Client: The site I'm interested in features a proline in a loop, flanked by acidic residues and a glycine. It belongs to an antibiotic biosynthesis monooxygenase from Rhodobacterales.

Target sequence: MKYDADPASIVCLSGELLCSCTDDVAVIKDSLPEHIRLTLDEPGCLSFKVWQTDDALVWRVEESFISSLAFSHHLQRTRASAWWAATEAIPRNYRITGLETSE

Starting minibinder: SEEEIKEEILYILVVIIYKLFLAILAVDEARDIVEESGGSKKVVEELDRISKELKRIKRRVFQIYQLVQ

The two are predicted to dock like this:
């Protein structure tokens, strides 16, 4: 190839945040704008979308990162963030593609 | 063929994204060095602005990638 790149390394995450009550929804609404801003500021972030569905308790998540390393950096920053502190108890149902495995 | 052209375009778009990613890392490193060494606040501000602009361009290129897919 003329260039040094590997499209197969892009990591995509999709899924849902599953609120149990309207208090969970309020916490997401309060915490989400800063989490989006910080995530879009990550060098490796290609896309990051989180929105409330027609079911007010269900939120969709769609994310893409340039590499597994970039995704790992995102997870580390997320787990140390005010977003995680506020929302960690809200169940997540995520599917991930593009992660490299050692096996 | 149309499929071969599409695959070549998608590959080139990923190359652009990757080069933008590397440029952002370099700009951010330069910004950090200037700031930590007590350098010009204006230089730090301009490097920060450049980093943010490159990030926006990178995401825009990814939007194009998704449209081609």
């Amino acid at each position: 190839m003329k260039y040094d790149a590997d499209p197969a390394s892009i990591v995509c995450l999709s899924g849902e945040l599953l609120c149990s009550c309207t208090d969970d929804v309020a916490v997401i609404k309060d915490s989400l704008p800063e989490h989006i801003r910080l995530t879009l500021d990550e060098p490796g972030c290609l896309s990051f979308k989180v929105w409330q569905t027609d079911d007010a308790l269900v939120w969709r998540v769609e994310e893409s990162f340039i590499s597994s390393l970039a995704f790992s950096h995102h997870l580390q920053r997320t787990r140390a963030s005010a977003w995680w502190a506020a929302t960690e108890a809200i169940p997540r149902n995520y599917r991930i593609t593009g992660l490299e495995t050692s096996e | 063929s149309e499929e071969e052209i599409k695959e070549e375009i998608l590959y080139i778009l990923v190359v652009i994204i990757y080069k933008l990613f590397l440029a952002i890392l370099a700009v951010d490193e330069a910004r950090d060095i200037v700031e930590e060494s007590g350098g010009s606040k204006k230089v730090v501000e301009e490097l920060d602005r450049i980093s943010k602009e490159l990030k926006r361009i990178k995401r825009r290129v990814f939007q194009i990638y998704q449209l081609v897919q």

Consultant: That is the target's P43, and both binder helices reach its loop. Every structure and outcome here is a computed prediction, with nothing measured experimentally.

Client: The first round is F21V with A26L, in helix 1. F21 rests on target P43, G44 and I66; A26 has no lasting contact.

Consultant: The pair is predicted to be strongly deleterious. The model cannot place the binder reliably. Valine may be too short to cover the loop, though A26L could contribute.

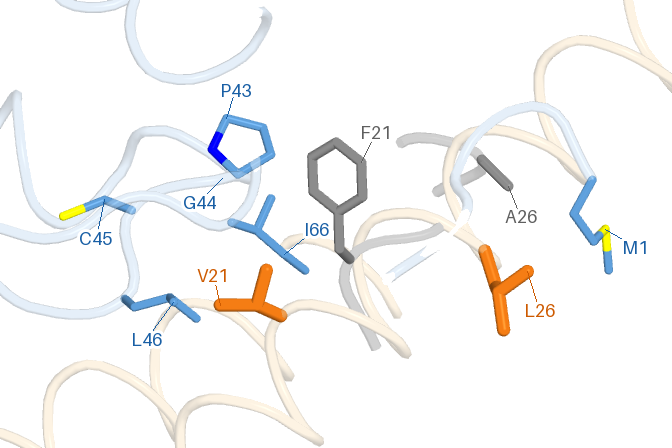
F21V and A26L near target P43, G44 and I66, with old side chains gray, new ones orange and target residues blue. The close-ups each come from a single predicted structure, whose polar contacts are dashed; the text goes by what most predictions agree on, which may be fewer bonds.

Client: What about F62W, in helix 2? F62 lies against target L46, S47 and S64.

Consultant: It outperforms in silico and becomes the baseline. W62 keeps target L46 and reaches I10, so the larger ring probably bridges these hydrophobic residues better.

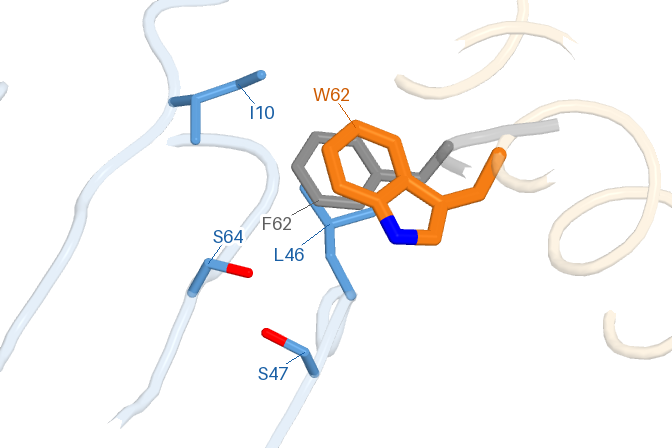
F62W with target I10, L46, S47 and S64.

Client: And F21H with K58L? F21 covers target P43, G44, I66, L69 and A70. K58, in helix 2, touches P43 and hydrogen-bonds to the backbone of E42, P43 and C45.

Consultant: That design is far less likely to bind, by the model. The binder shifts: H21 retains only target L69 and A70, and L58 only P43. Losing lysine's hydrogen bonds may loosen the loop, but neither edit is isolated.

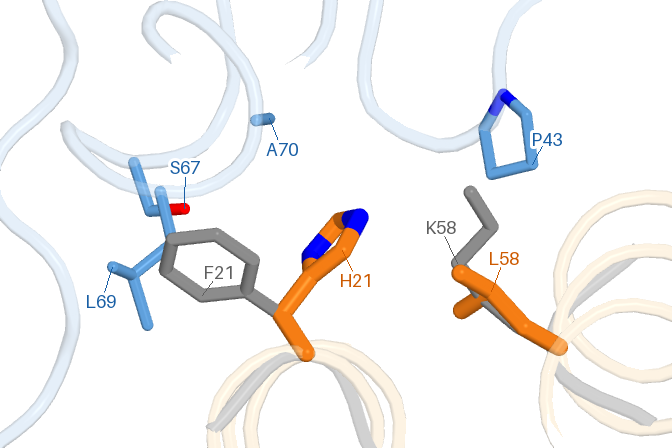
F21H and K58L, with the old binder overlaid on the new pose, near target P43, L69 and A70.

Client: K19Y, in helix 1? K19 only grazes target Y3.

Consultant: It is predicted to be neutral, so the baseline stands. Y19 meets target A5, apparently too small a contact to matter.

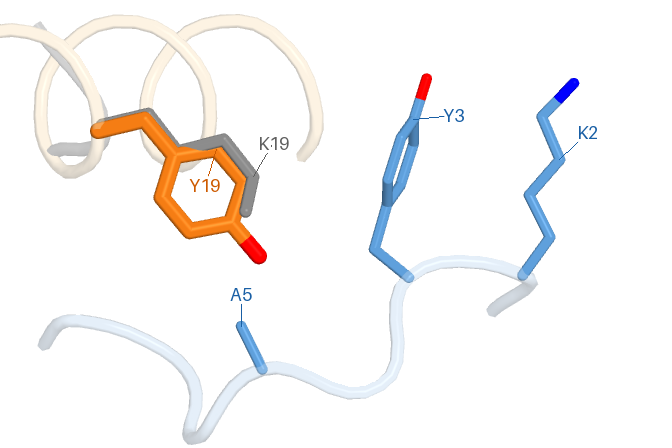
K19Y with target K2, Y3 and A5.

Client: K55E, in helix 2? K55 forms a salt bridge with target D41 and hydrogen-bonds to its backbone.

Consultant: The edit is computed to be highly unfavorable. No dependable placement emerges, probably because glutamate turns attraction to D41 into repulsion.

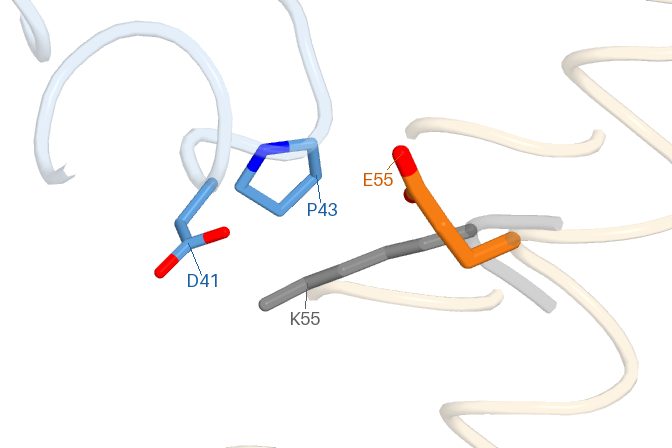
K55E with target D41 and P43.

Client: I24V, in helix 1? I24 sits on target P43.

Consultant: It underperforms in silico. V24 still touches the proline, but binder L25 loses it, and K58 loses its bond to target E42. The shorter side chain may seat the loop less snugly.

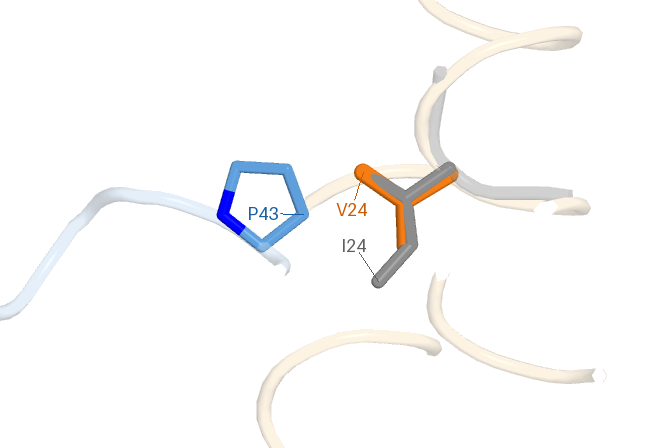
I24V with target P43.

Client: Suppose K19Y comes with D28L, also in helix 1. K19 brushes target Y3, and D28 brushes P43.

Consultant: Together they are predicted to be beneficial, and both join the baseline. Y19 lies against target Y3 and hydrogen-bonds to the D4 backbone; L28 hardly touches P43. Since K19Y alone is neutral, D28L or the combination seems responsible, perhaps by removing negative charge near an acidic loop.

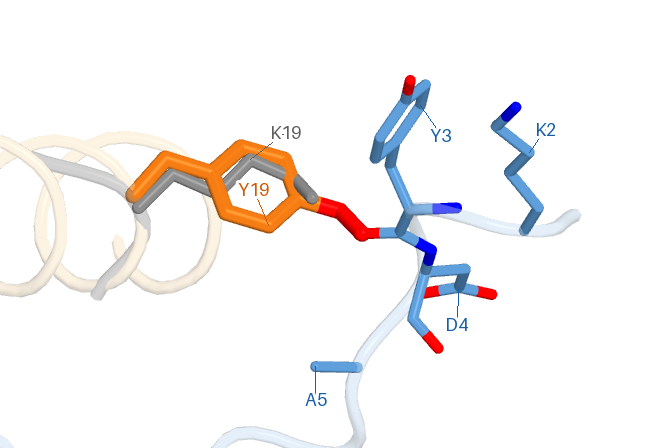
K19Y with target Y3, D4 and A5.

Client: Y11W with K58L? Y11, in helix 1, has no persistent contact here, while K58 bonds to the backbone around target P43.

Consultant: Expect a much weaker binder. W11 meets target Y3 and P7, and L58 meets L46, but the binder moves and its Y18 leaves target I66 and S67. Both K58L designs shift, which casts suspicion on leucine.

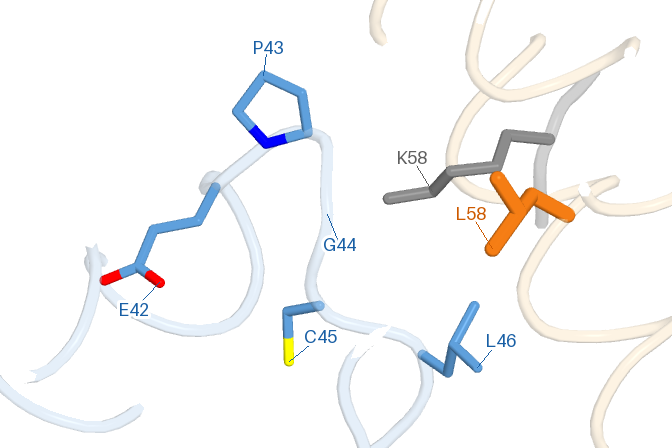
K58L with target E42, P43, C45 and L46.

Client: V14K with K58M? V14, in helix 1, skims target I10 and I66, and K58 has those same backbone bonds.

Consultant: This pair outperforms by a wide margin in silico, and both edits are kept. K14 lies along target P7 and I10 and hydrogen-bonds to the A8 backbone. M58 settles on target L46, while binder R59 gains L40. So the bonds from K58 are dispensable here. Flexible methionine may fit where branched leucine doesn't, but the credit can't be divided.

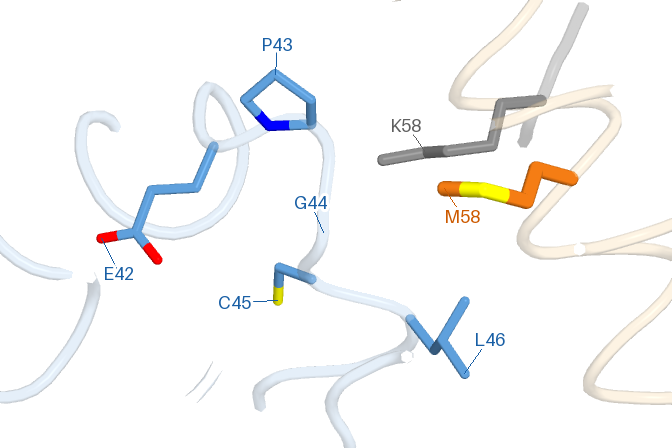
K58M with target E42, P43, C45 and L46.

Client: L28I with R59N? L28 grazes target P43. R59, in helix 2, rests on L40 and L46 and hydrogen-bonds to the backbone of L40, E42 and C45.

Consultant: They are computed to be very unfavorable. I28 remains marginal, and N59 scarcely reaches target C45. Asparagine likely lacks the length to replace arginine.

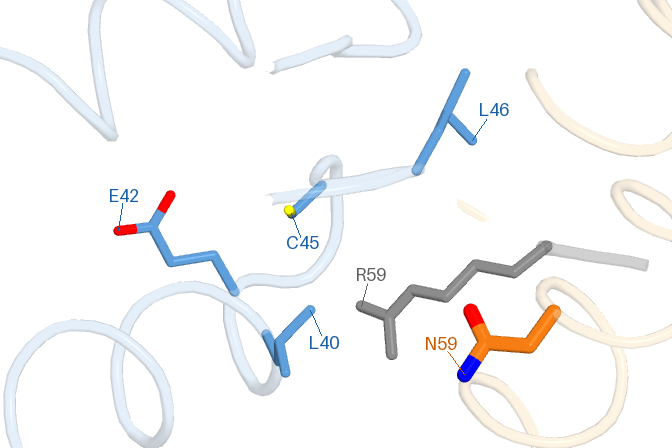
R59N with target L40, E42, C45 and L46.

Client: W62I? W62 now spans target I10, C12, L46 and S64.

Consultant: Binding becomes much less likely, by the model. I62 holds only L46, suggesting that this patch needs a broad ring as well as hydrophobicity.

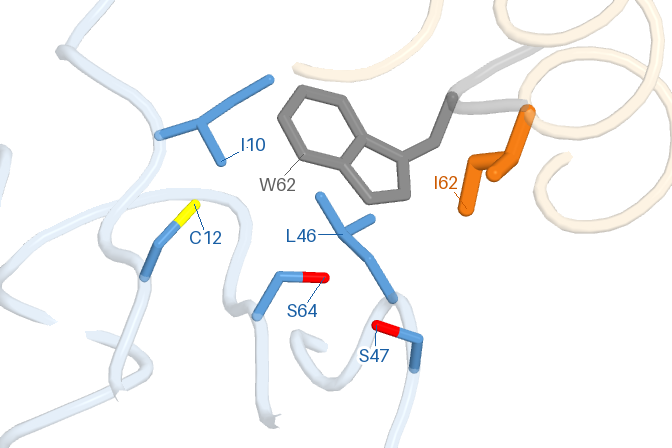
W62I with target I10, C12, L46 and S64.

Client: F21H with L28I? F21 covers target P43, G44 and I66, while L28 is at the edge of P43.

Consultant: The prediction is neutral, and the baseline stays. H21 keeps target P43 and I66, and I28 meets P43. That points toward K58L and R59N as the trouble in the earlier pairings, although the backgrounds aren't all identical. Binder R59 also loses its bonds to target E42 and C45, so those may be optional.

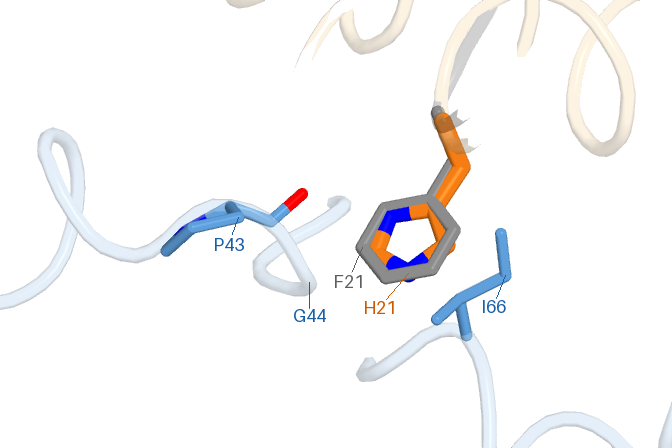
F21H with target P43, G44 and I66.

Client: F21V with R59Q? F21 has those same partners, and R59 holds the target from L40 to L46.

Consultant: The design underperforms badly in silico. V21 keeps only target I66, and Q59 just skims L40, C45 and L46. Both shorter residues retreat from the loop, so either could be responsible.

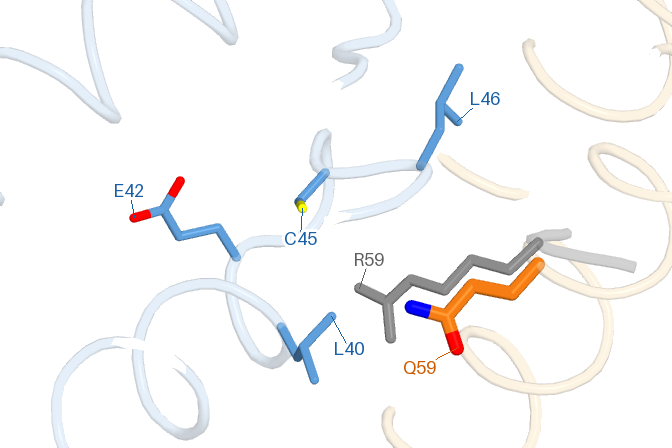
R59Q with target L40, E42, C45 and L46.

Client: V15H with I24Y, both in helix 1? V15 touches target Y3 and A5, and I24 touches P43.

Consultant: This is expected to be a weaker binder. H15 meets target Y3 and P7 and bonds to the A5 backbone, and Y24 stays on P43. But binder K14 loses target A8 and I10, so the new contacts may displace more useful ones.

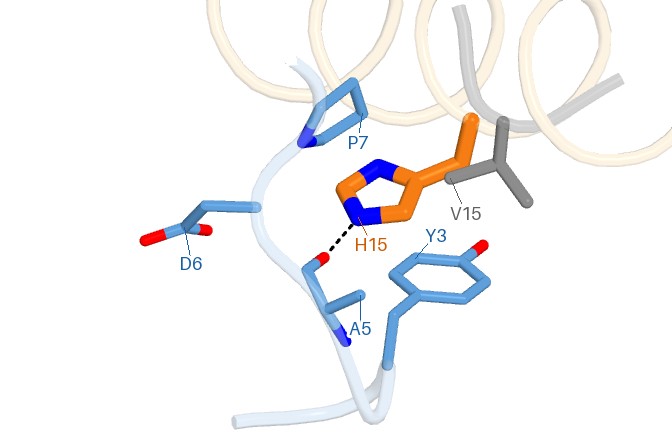
V15H with target Y3, A5 and P7.

Client: K55A with R59L? K55 pairs with target D41, and R59 grips the backbone around it.

Consultant: The predicted effect is severely deleterious. A55 makes no lasting contact, and L59 keeps only target L46. Neither side chain can offer charge or hydrogen bonds, which probably leaves the loop unanchored.

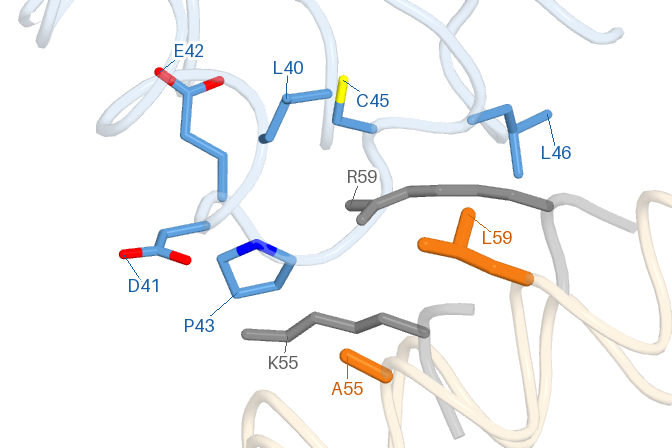
K55A and R59L with target L40, D41, E42 and L46.

Client: K14H with I17L, both in helix 1? K14 contacts target P7, I10 and the A8 backbone; I17 rests on I66.

Consultant: They perform about like the baseline in silico and aren't kept. H14 reproduces lysine's contacts, while L17 only brushes target I10, L46 and I66. Position 14 may need a hydrogen-bonding group more than a full charge.

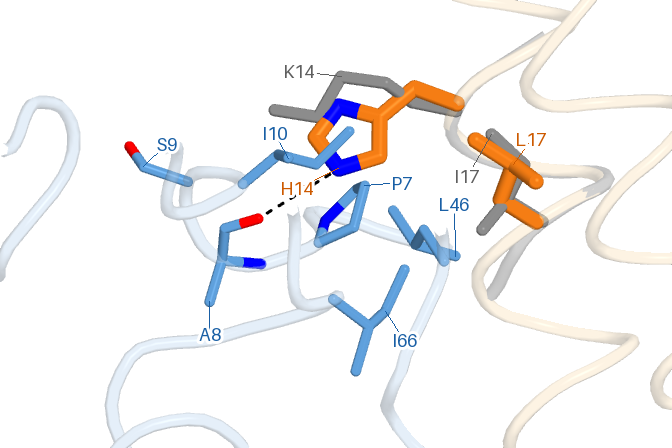
K14H and I17L with target P7, A8, I10 and I66.

Client: F21Y? F21 still lies over target P43, G44 and I66.

Consultant: It is computed to make no real difference, so F21 stays. Y21 has the same partners, and its hydroxyl appears to add nothing.

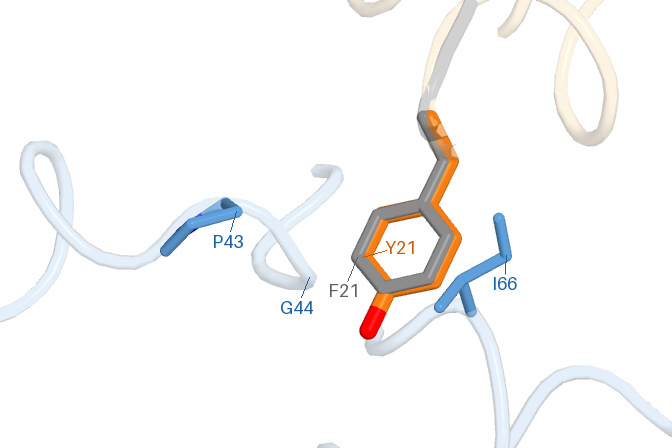
F21Y with target P43, G44 and I66.

Client: Which design is best overall?

Consultant: The one carrying V14K, K19Y, D28L, K58M and F62W. It has a confidently modelled interface and is expected to be a much stronger binder than the start.

Its sequence: SEEEIKEEILYILKVIIYYLFLAILAVLEARDIVEESGGSKKVVEELDRISKELKRIMRRVWQIYQLVQ

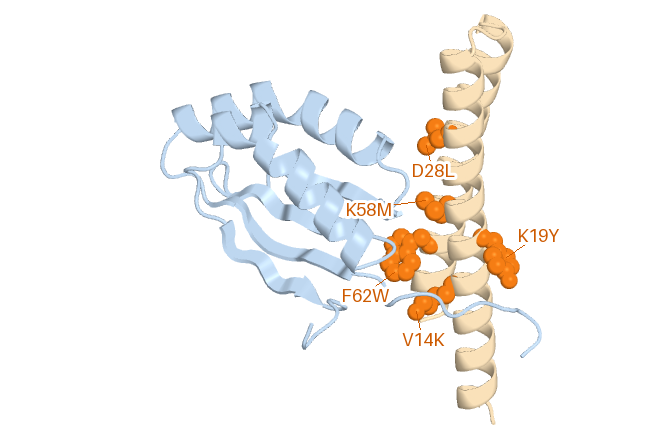
The final complex, with the target pale blue, the binder pale orange and side chains that differ from the start as orange spheres.

Client: So what does this target want?

Consultant: On helix 2, the predictions favor lysine at 55 facing target D41, arginine at 59 reaching L40 and the loop backbone, and tryptophan at 62 across I10, C12, L46 and S64. Methionine at 58 sits on L46, though its gain is shared with V14K.

On helix 1, they favor a ring at 21 over target P43 and I66, with phenylalanine, tyrosine and histidine all tolerated, and isoleucine at 24 against P43. Position 14 suits lysine or histidine, bonding to the A8 backbone. Tyrosine at 19 and leucine at 28 help as a pair.

The predictions argue against negative charge at 55, isoleucine at 62 and valine at 24. Shorter residues at 59, valine at 21 and leucine at 58 also look risky, though each appears only alongside another edit.